# Side-chain substitutions in an antibody Fv directed at ImpC

The surface of *Escherichia coli* protein ImpC considered here comprises a helix and loop at the C-terminus, together with neighbouring helices, loops and strands from earlier in the chain. The binder was an antibody Fv, and its starting design could not be placed reliably on the target. All structures and changes in binding were computed, not measured.

Target sequence: MIRIEILFDRQSTKNLKSGTLQALQNEIEQRLKPHYPEIWLRIDQGSAPSVSVTGARNDKDKERILSLLEEIWQDDSWLPAA

Starting design: VH: QVQLQESGPGLVKPSETLSLTCTVSGFSVDELNLHWVRQAPGKGLEWLGVITFIQLASYNTPFTSRLTISVDTSKNQFSLKLSSVTAADTAVYYCARTKKRAFEHWGQGTLVTVSS VL: EIVLTQSPDFQSVTPKEKVTITCRASQSVSSNLHWYQQKPDQSPKLLIKHASTLQSGIPSRFSGSGSGTDFTLTINSLEAEDAATYYCQQGYSTPYTFGQGTKLEIK

The two are predicted to dock like this:
Amino acid sequence: MIRIEILFDRQSTKNLKSGTLQALQNEIEQRLKPHYPEIWLRIDQGSAPSVSVTGARNDKDKERILSLLEEIWQDDSWLPAA
Amino acid sequence: QVQLQESGPGLVKPSETLSLTCTVSGFSVDELNLHWVRQAPGKGLEWLGVITFIQLASYNTPFTSRLTISVDTSKNQFSLKLSSVTAADTAVYYCARTKKRAFEHWGQGTLVTVSS
Amino acid sequence: EIVLTQSPDFQSVTPKEKVTITCRASQSVSSNLHWYQQKPDQSPKLLIKHASTLQSGIPSRFSGSGSGTDFTLTINSLEAEDAATYYCQQGYSTPYTFGQGTKLEIK
């Protein structure tokens, strides 16, 4: 089972629009589940920002998952309206 | 109106750290993806990196060991630190923001010269 | 890394003529290709976003077309103020990359 954990810096995220973390979870699931139908995803606040991917079968799959996550950060179309 | 303004020293000695700040107005630094782009004299544009609205940074490959981009939301600023500079780092440095991955707004640019 | 190759590198043109600049990507960027104008000692200015959408405030003599790997910027009836260097940029994936630039001069 692939495990994805995304932690946001608590101090840095206090101004995030309502629903942003849920929208992020939905976008990750939409983009990854066609390729990786069984994923465990946690999005939460922590002391520092981090992205962790574990349980991938090999380094190639891990790199592919990290690349898909990066595409999501760079695509602002899924963010809640202002 | 949206504005970005670079500030920092124009002269940096080799081996030291280049440090620049971009002050932003007309939007909050935690709303959009914010970038640094540079242009060596007489050369083209080179993307350095981005800090995303969730404050995760991504850097162009040649810079991953030397470049740090960070945000100060209380001052509505984001910054660049480039360590171990050489003459090859002499350039005009731009801060910029994207919307839907296009660079819609740019600062005026600041020339940084790396020289003894 | 996605390499963008512009053509030509340099062109000297007569006012009122049509100018065409091309940008070829080393792999598909879909429509995530954007065009900028840069005059000496100025920051770049966005002209065309997403291959074909004219940015607000840009004269209608500028247009863009293309998708995938092959893109074109067109200036219909060149004006003297259009003398500048033009860059394409892909926003499809990081690292974002720029073409090497096309310098236009007025004859």

Residues are numbered sequentially along each chain, not by an antibody convention. Each trial was compared with the parent sequence, the best design up to that point.

## 1. VH S58R, K100Y and R101N

Together, VH S58R, K100Y and R101N slightly reduced predicted binding. They added a positive charge to CDR-H2 and replaced two basic residues in CDR-H3. Neither design had a dependable pose, so contacts could not explain the difference, and the starting design remained the parent sequence.

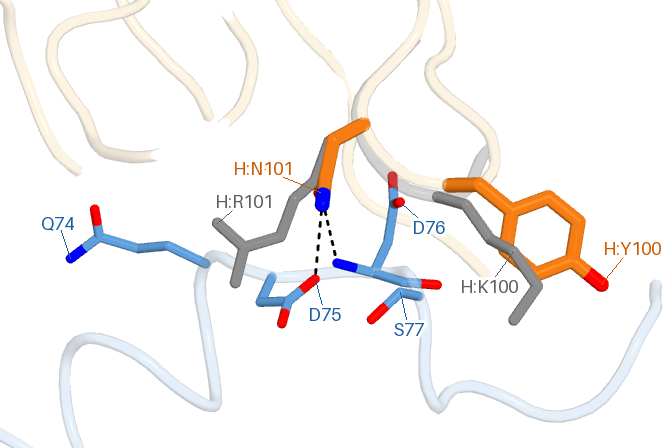
VH R101N and K100Y near target Q74 to S77, with the old binder overlaid on the new pose (old side chains gray, new orange, target residues blue). Throughout, dashed lines are the polar contacts of just the one model drawn; only those that persist from model to model count as bonds in the text.

## 2. VH D30S and K100S, VL T94Y

VH D30S and K100S with VL T94Y were predicted to be beneficial and were carried forward. A credible pose emerged: VH S30 lay against target S12, the VH S100 backbone hydrogen-bonded to target D76, and VL Y94 covered target E70 and Q74. Small serines may have let the loops approach while tyrosine supplied packing surface, although no substitution was isolated.

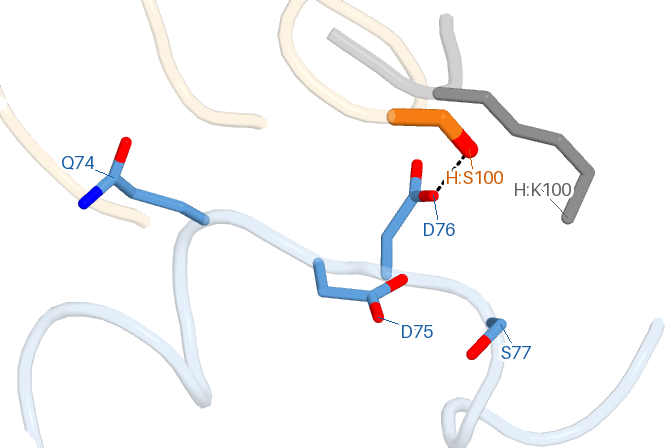
VH K100S with target Q74, D75, D76 and S77.

## 3. VH T98S and K99Y, VL S93T

With VH T98S and K99Y and VL S93T, predicted binding was essentially unchanged, and the parent sequence stood. VH K99 had only grazed target D76, whereas tyrosine packed against D76 and S77 and hydrogen-bonded to the S77 backbone. VH S98 and VL T93 made marginal contact. Elsewhere, VL lost packing against target E70 and Q74, perhaps offsetting the gains.

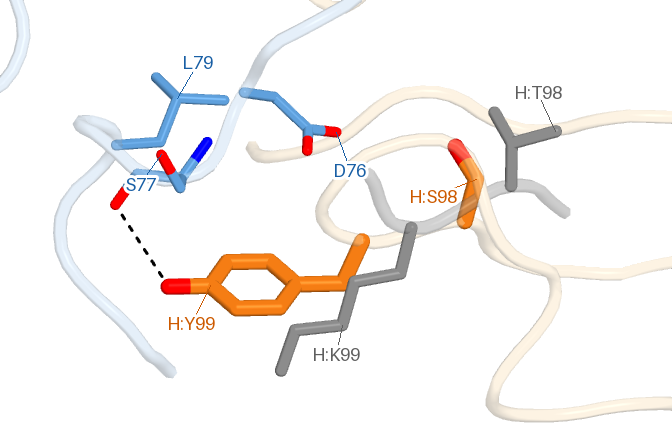
VH K99Y and T98S with target D76, S77 and L79.

## 4. VH S28T, E31W and R101H

Computed binding went down with VH S28T, E31W and R101H, which were discarded. Previously, VH S28 had brushed target N15, VH E31 had rested against target K17, and VH R101 had hydrogen-bonded to target Q74, despite lying near the like-charged target R31. The pose now became uncertain, possibly through the bulk of tryptophan or the loss of arginine.

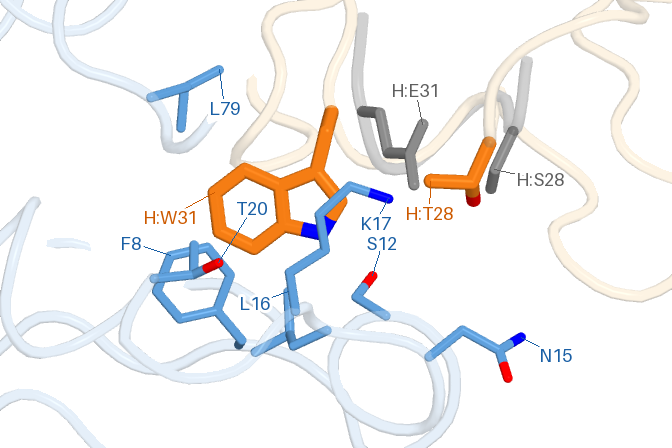
VH E31W and S28T near target residues including N15, L16, K17 and T20.

## 5. VL Y94N

VL Y94N alone was predicted to be deleterious, so tyrosine was retained. Asparagine hydrogen-bonded to target Q74 but gave up the ring's packing against E70 and Q74, and some VH packing also disappeared. A broad aromatic face apparently suited these long polar side chains better than a small amide did.

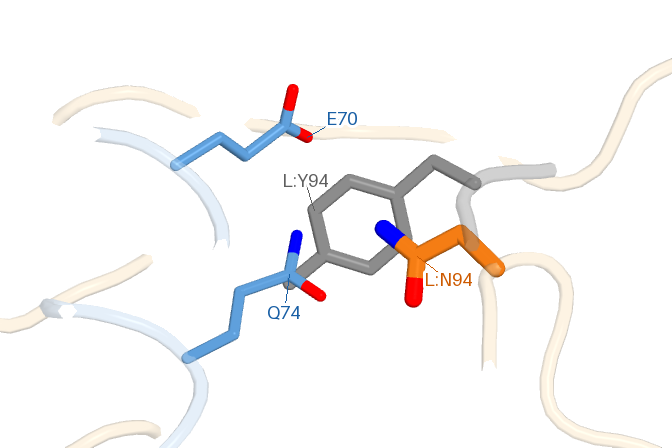
VL Y94N with target E70 and Q74.

## 6. VH T52L, Q55R and K99Y

Predicted affinity was higher with VH T52L, Q55R and K99Y, and all three entered the parent sequence. VH L52 preserved packing on target W73 with a more apolar side chain, while VH R55 kept the hydrogen bond to target S12 and contact with P49. VH Y99 replaced a scarcely engaged lysine, lying along target D76, S77, P80 and A81 and hydrogen-bonding to that loop's backbone. This was the largest contact change, but K99Y had also belonged to the neutral trial 3 and could not be credited alone.

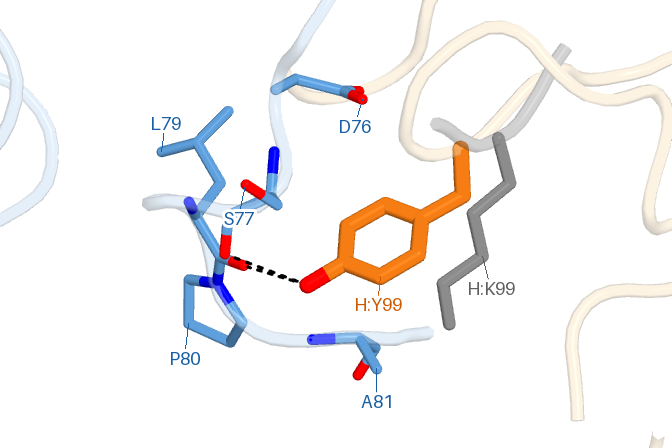
VH K99Y with target D76, S77, L79, P80 and A81.

## 7. VH T98S

VH T98S was predicted to be neutral and was not adopted. Threonine and serine both only skimmed target D76, so the missing methyl group seemed unimportant here. Elsewhere, packing gains, including VH F53 on target L24, came with losses at target L16 and K17.

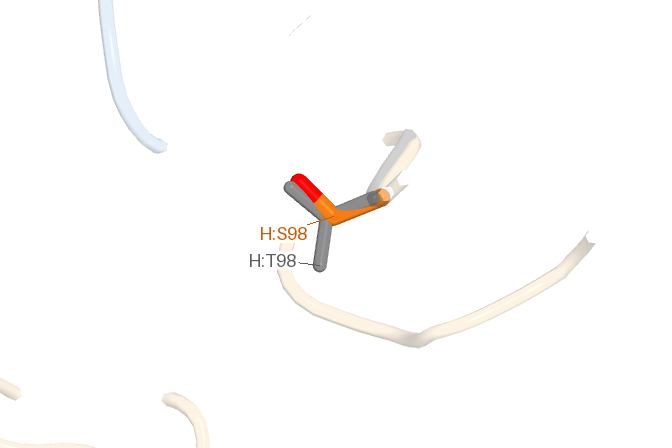
VH T98S, with no target residue near enough to draw.

## 8. VH S30Y, N33V and R55Y

VH S30Y, N33V and R55Y greatly reduced predicted binding and were dropped. In the parent sequence, VH S30 had fitted against target N15 and L16, while VH N33 and R55 had hydrogen-bonded to the target W73 backbone and target S12, respectively. Valine cannot form a side-chain hydrogen bond, and the tyrosines may have crowded the interface, but no reliable pose remained to distinguish these explanations.

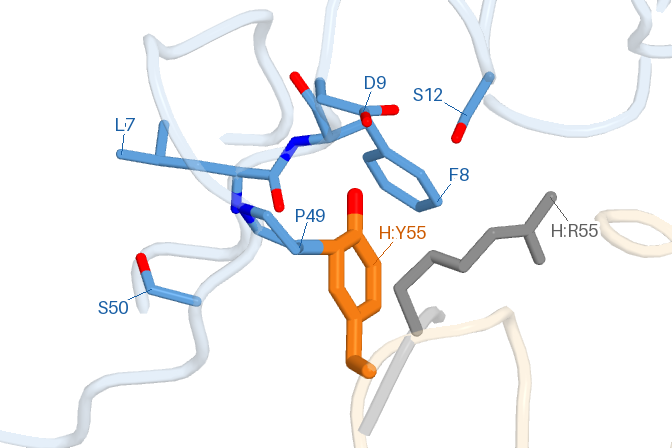
VH R55Y near target residues including F8, S12 and P49.

## 9. VL N32K, G91S and Y92N

VL N32K, G91S and Y92N slightly improved predicted binding and were kept. VL position 32 still lacked stable contact, position 91 stayed marginal to target Q74, and position 92 lost its faint contact there. The benefit may have been indirect, since target D75 exchanged a hydrogen bond with VH S100 for a salt bridge with VH R101.

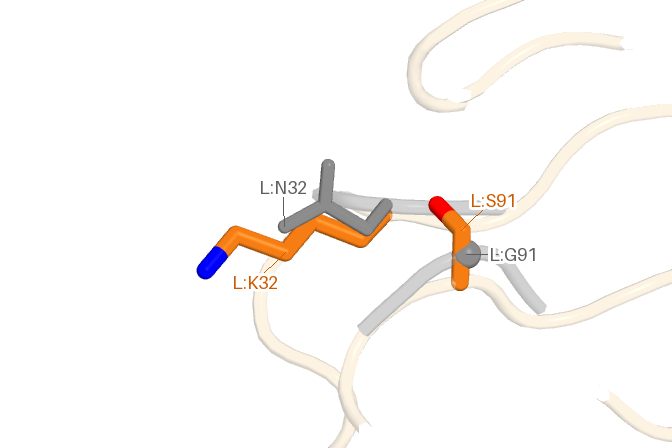
VL G91S and N32K, with no target residue near enough to draw.

## 10. VH A57T and S58R

Computed binding went up with VH A57T and S58R, and both were carried forward. Neither original residue had consistently reached the target, nor did VH T57, but VH R58 formed a salt bridge with target E70. Arginine's length and charge probably explained the gain. S58R had also appeared in the slightly unfavourable trial 1, but with different partners and no established pose.

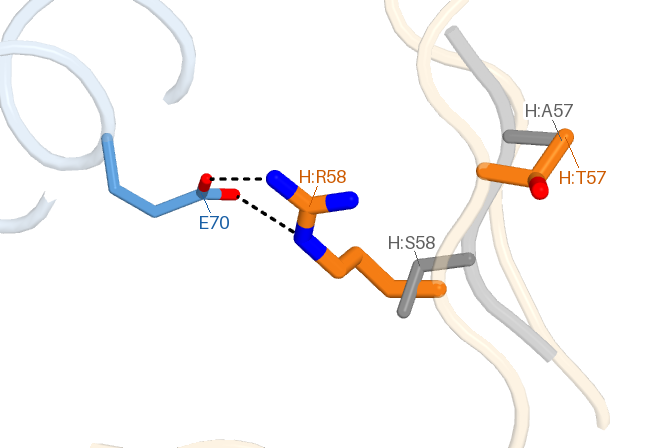
VH S58R and A57T with target E70.

## 11. VH I54W, T98N and R101L

Predicted affinity was far lower with VH I54W, T98N and R101L, leaving the parent sequence in place. VH W54 extended isoleucine's contacts with target F8 and W73 to L24 and W78, but VH F53 lost target W73 and VL Y94 lost target E70. VH N98 remained peripheral, and VH L101 kept its packing without the salt bridge to target D75. Lost charge pairing, disruptive bulk or both may have been responsible.

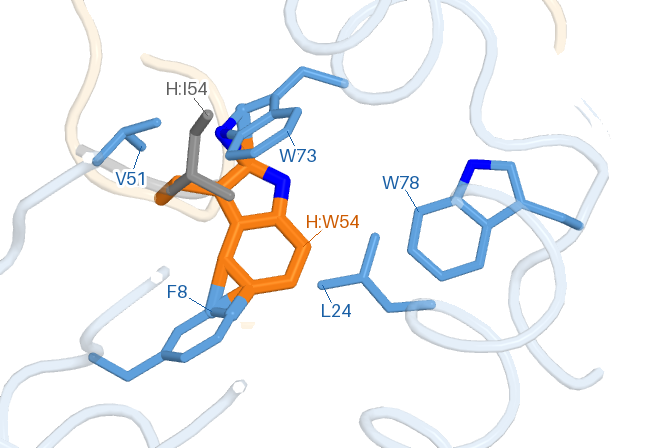
VH I54W with target F8, L24, V51, W73 and W78.

## 12. VH I54A and R55I

VH I54A and R55I left predicted binding about the same and were not retained. VH A54 withdrew from target F8 and W73, while VH I55 took over those contacts and added target S50 and V51, giving up arginine's interactions with target S12 and P49. This suggested that isoleucine could cover the apolar patch from either position.

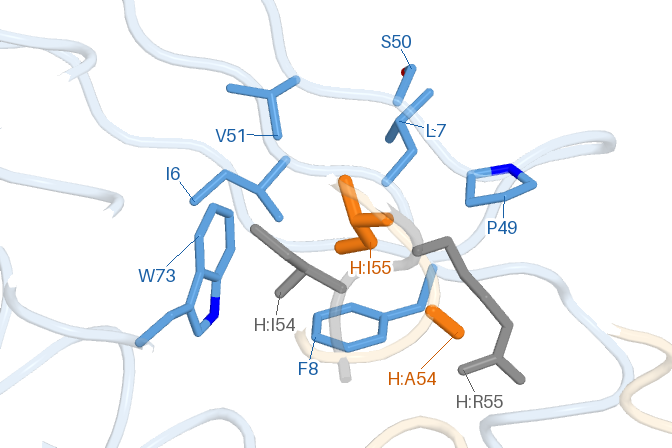
VH R55I and I54A near target residues including F8, P49, V51 and W73.

## 13. VH T98S

On the current parent sequence, VH T98S was predicted to be slightly beneficial and was adopted. Its own contact with target D76 stayed marginal, but VH R101 and VL K32 each gained a salt bridge with target E71. Given the neutral trial 7, this looked like a small, context-dependent adjustment of the loops.

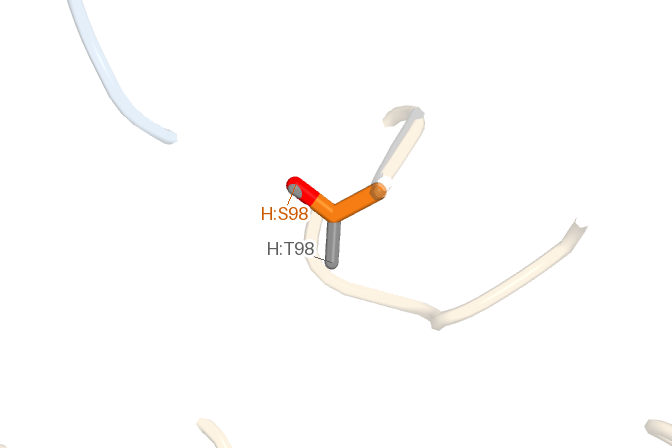
VH T98S, with no target residue within drawing range.

## 14. VH L52Q

VH L52Q lowered predicted affinity, and leucine stayed. Glutamine still lay against target W73 and even added a hydrogen bond to target E70. The cost of stripping water from an amide beside the indole ring may have outweighed that bond.

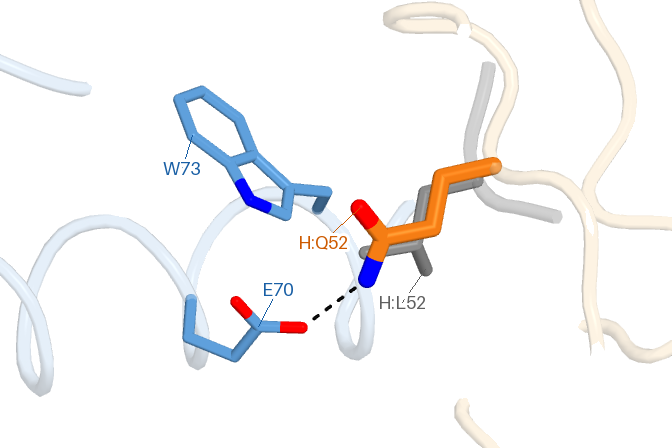
VH L52Q with target E70 and W73.

## 15. VH R101K

Computed binding went down sharply with VH R101K, which was rejected. Lysine kept the salt bridge to target E71 and packing on Q74 and D75, but lost the D75 salt bridge. VH E31 also lost contact with target L16 and K17. Positive charge alone seemed insufficient, perhaps because arginine's broad guanidinium group could span both carboxylates.

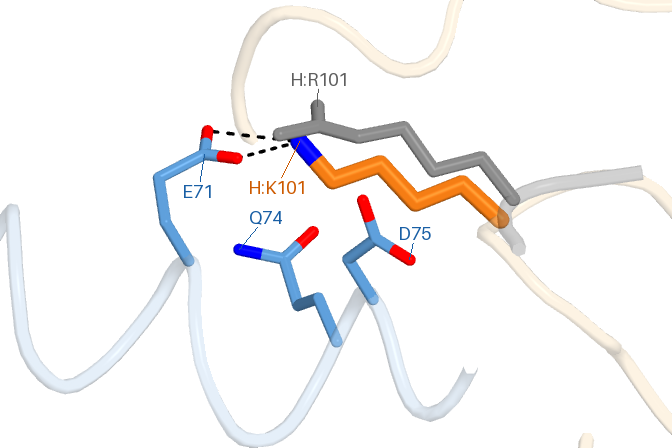
VH R101K with target E71, Q74 and D75.

## 16. VH E104L

Predicted binding was slightly improved by VH E104L, which was accepted. Neither side chain made lasting contact with the target, so contacts did not explain the result. Removing a negative charge from a loop facing an acidic surface may have helped.

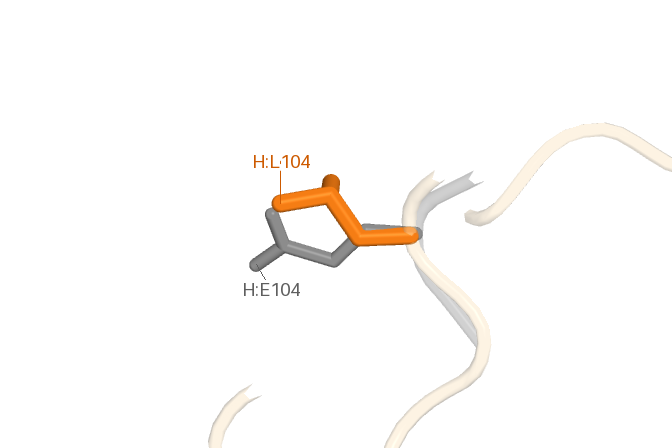
VH E104L, with no target residue near enough to draw.

## What the predictions favoured

The best design came from trial 16, with a confidently modelled interface and far better predicted binding than the start.

Final design: VH: QVQLQESGPGLVKPSETLSLTCTVSGFSVSELNLHWVRQAPGKGLEWLGVILFIRLTRYNTPFTSRLTISVDTSKNQFSLKLSSVTAADTAVYYCARSYSRAFLHWGQGTLVTVSS VL: EIVLTQSPDFQSVTPKEKVTITCRASQSVSSKLHWYQQKPDQSPKLLIKHASTLQSGIPSRFSGSGSGTDFTLTINSLEAEDAATYYCQQSNSYPYTFGQGTKLEIK

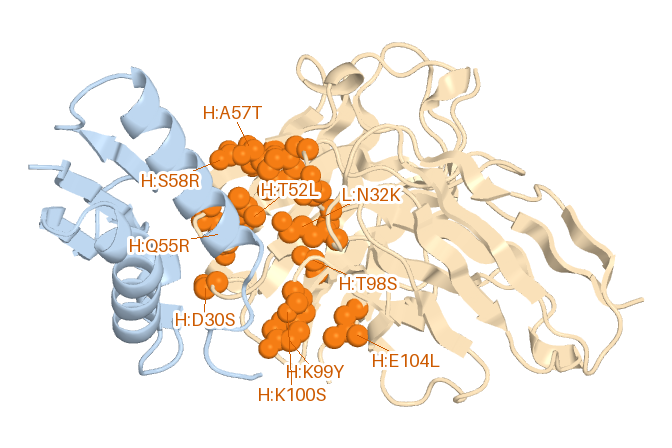
The final complex, with the target pale blue, the binder pale orange and side chains differing from the start as orange spheres.

The predictions favoured apolar side chains at VH 52 to 54 and 56, covering target I6, F8, V51, W73, W78 and L79. Along the adjacent acidic stretch they favoured long basic residues: VH R58 for target E70, VL K32 for target E71 and, most clearly, VH R101 for target E71 and D75. Tyrosine suited VL 94, against target E70 and Q74, and, on less direct evidence, VH 99, along the target's C-terminal loop. Polar VH S30, E31, N33 and S100 completed the main interface, although none was tested alone.

The predictions argued against lysine at VH 101 and against amides at VH 52 or VL 94, even where these added a hydrogen bond. Large aromatics at VH 30, 31, 54 or 55 also warranted caution, but were disfavoured only in combination with other substitutions.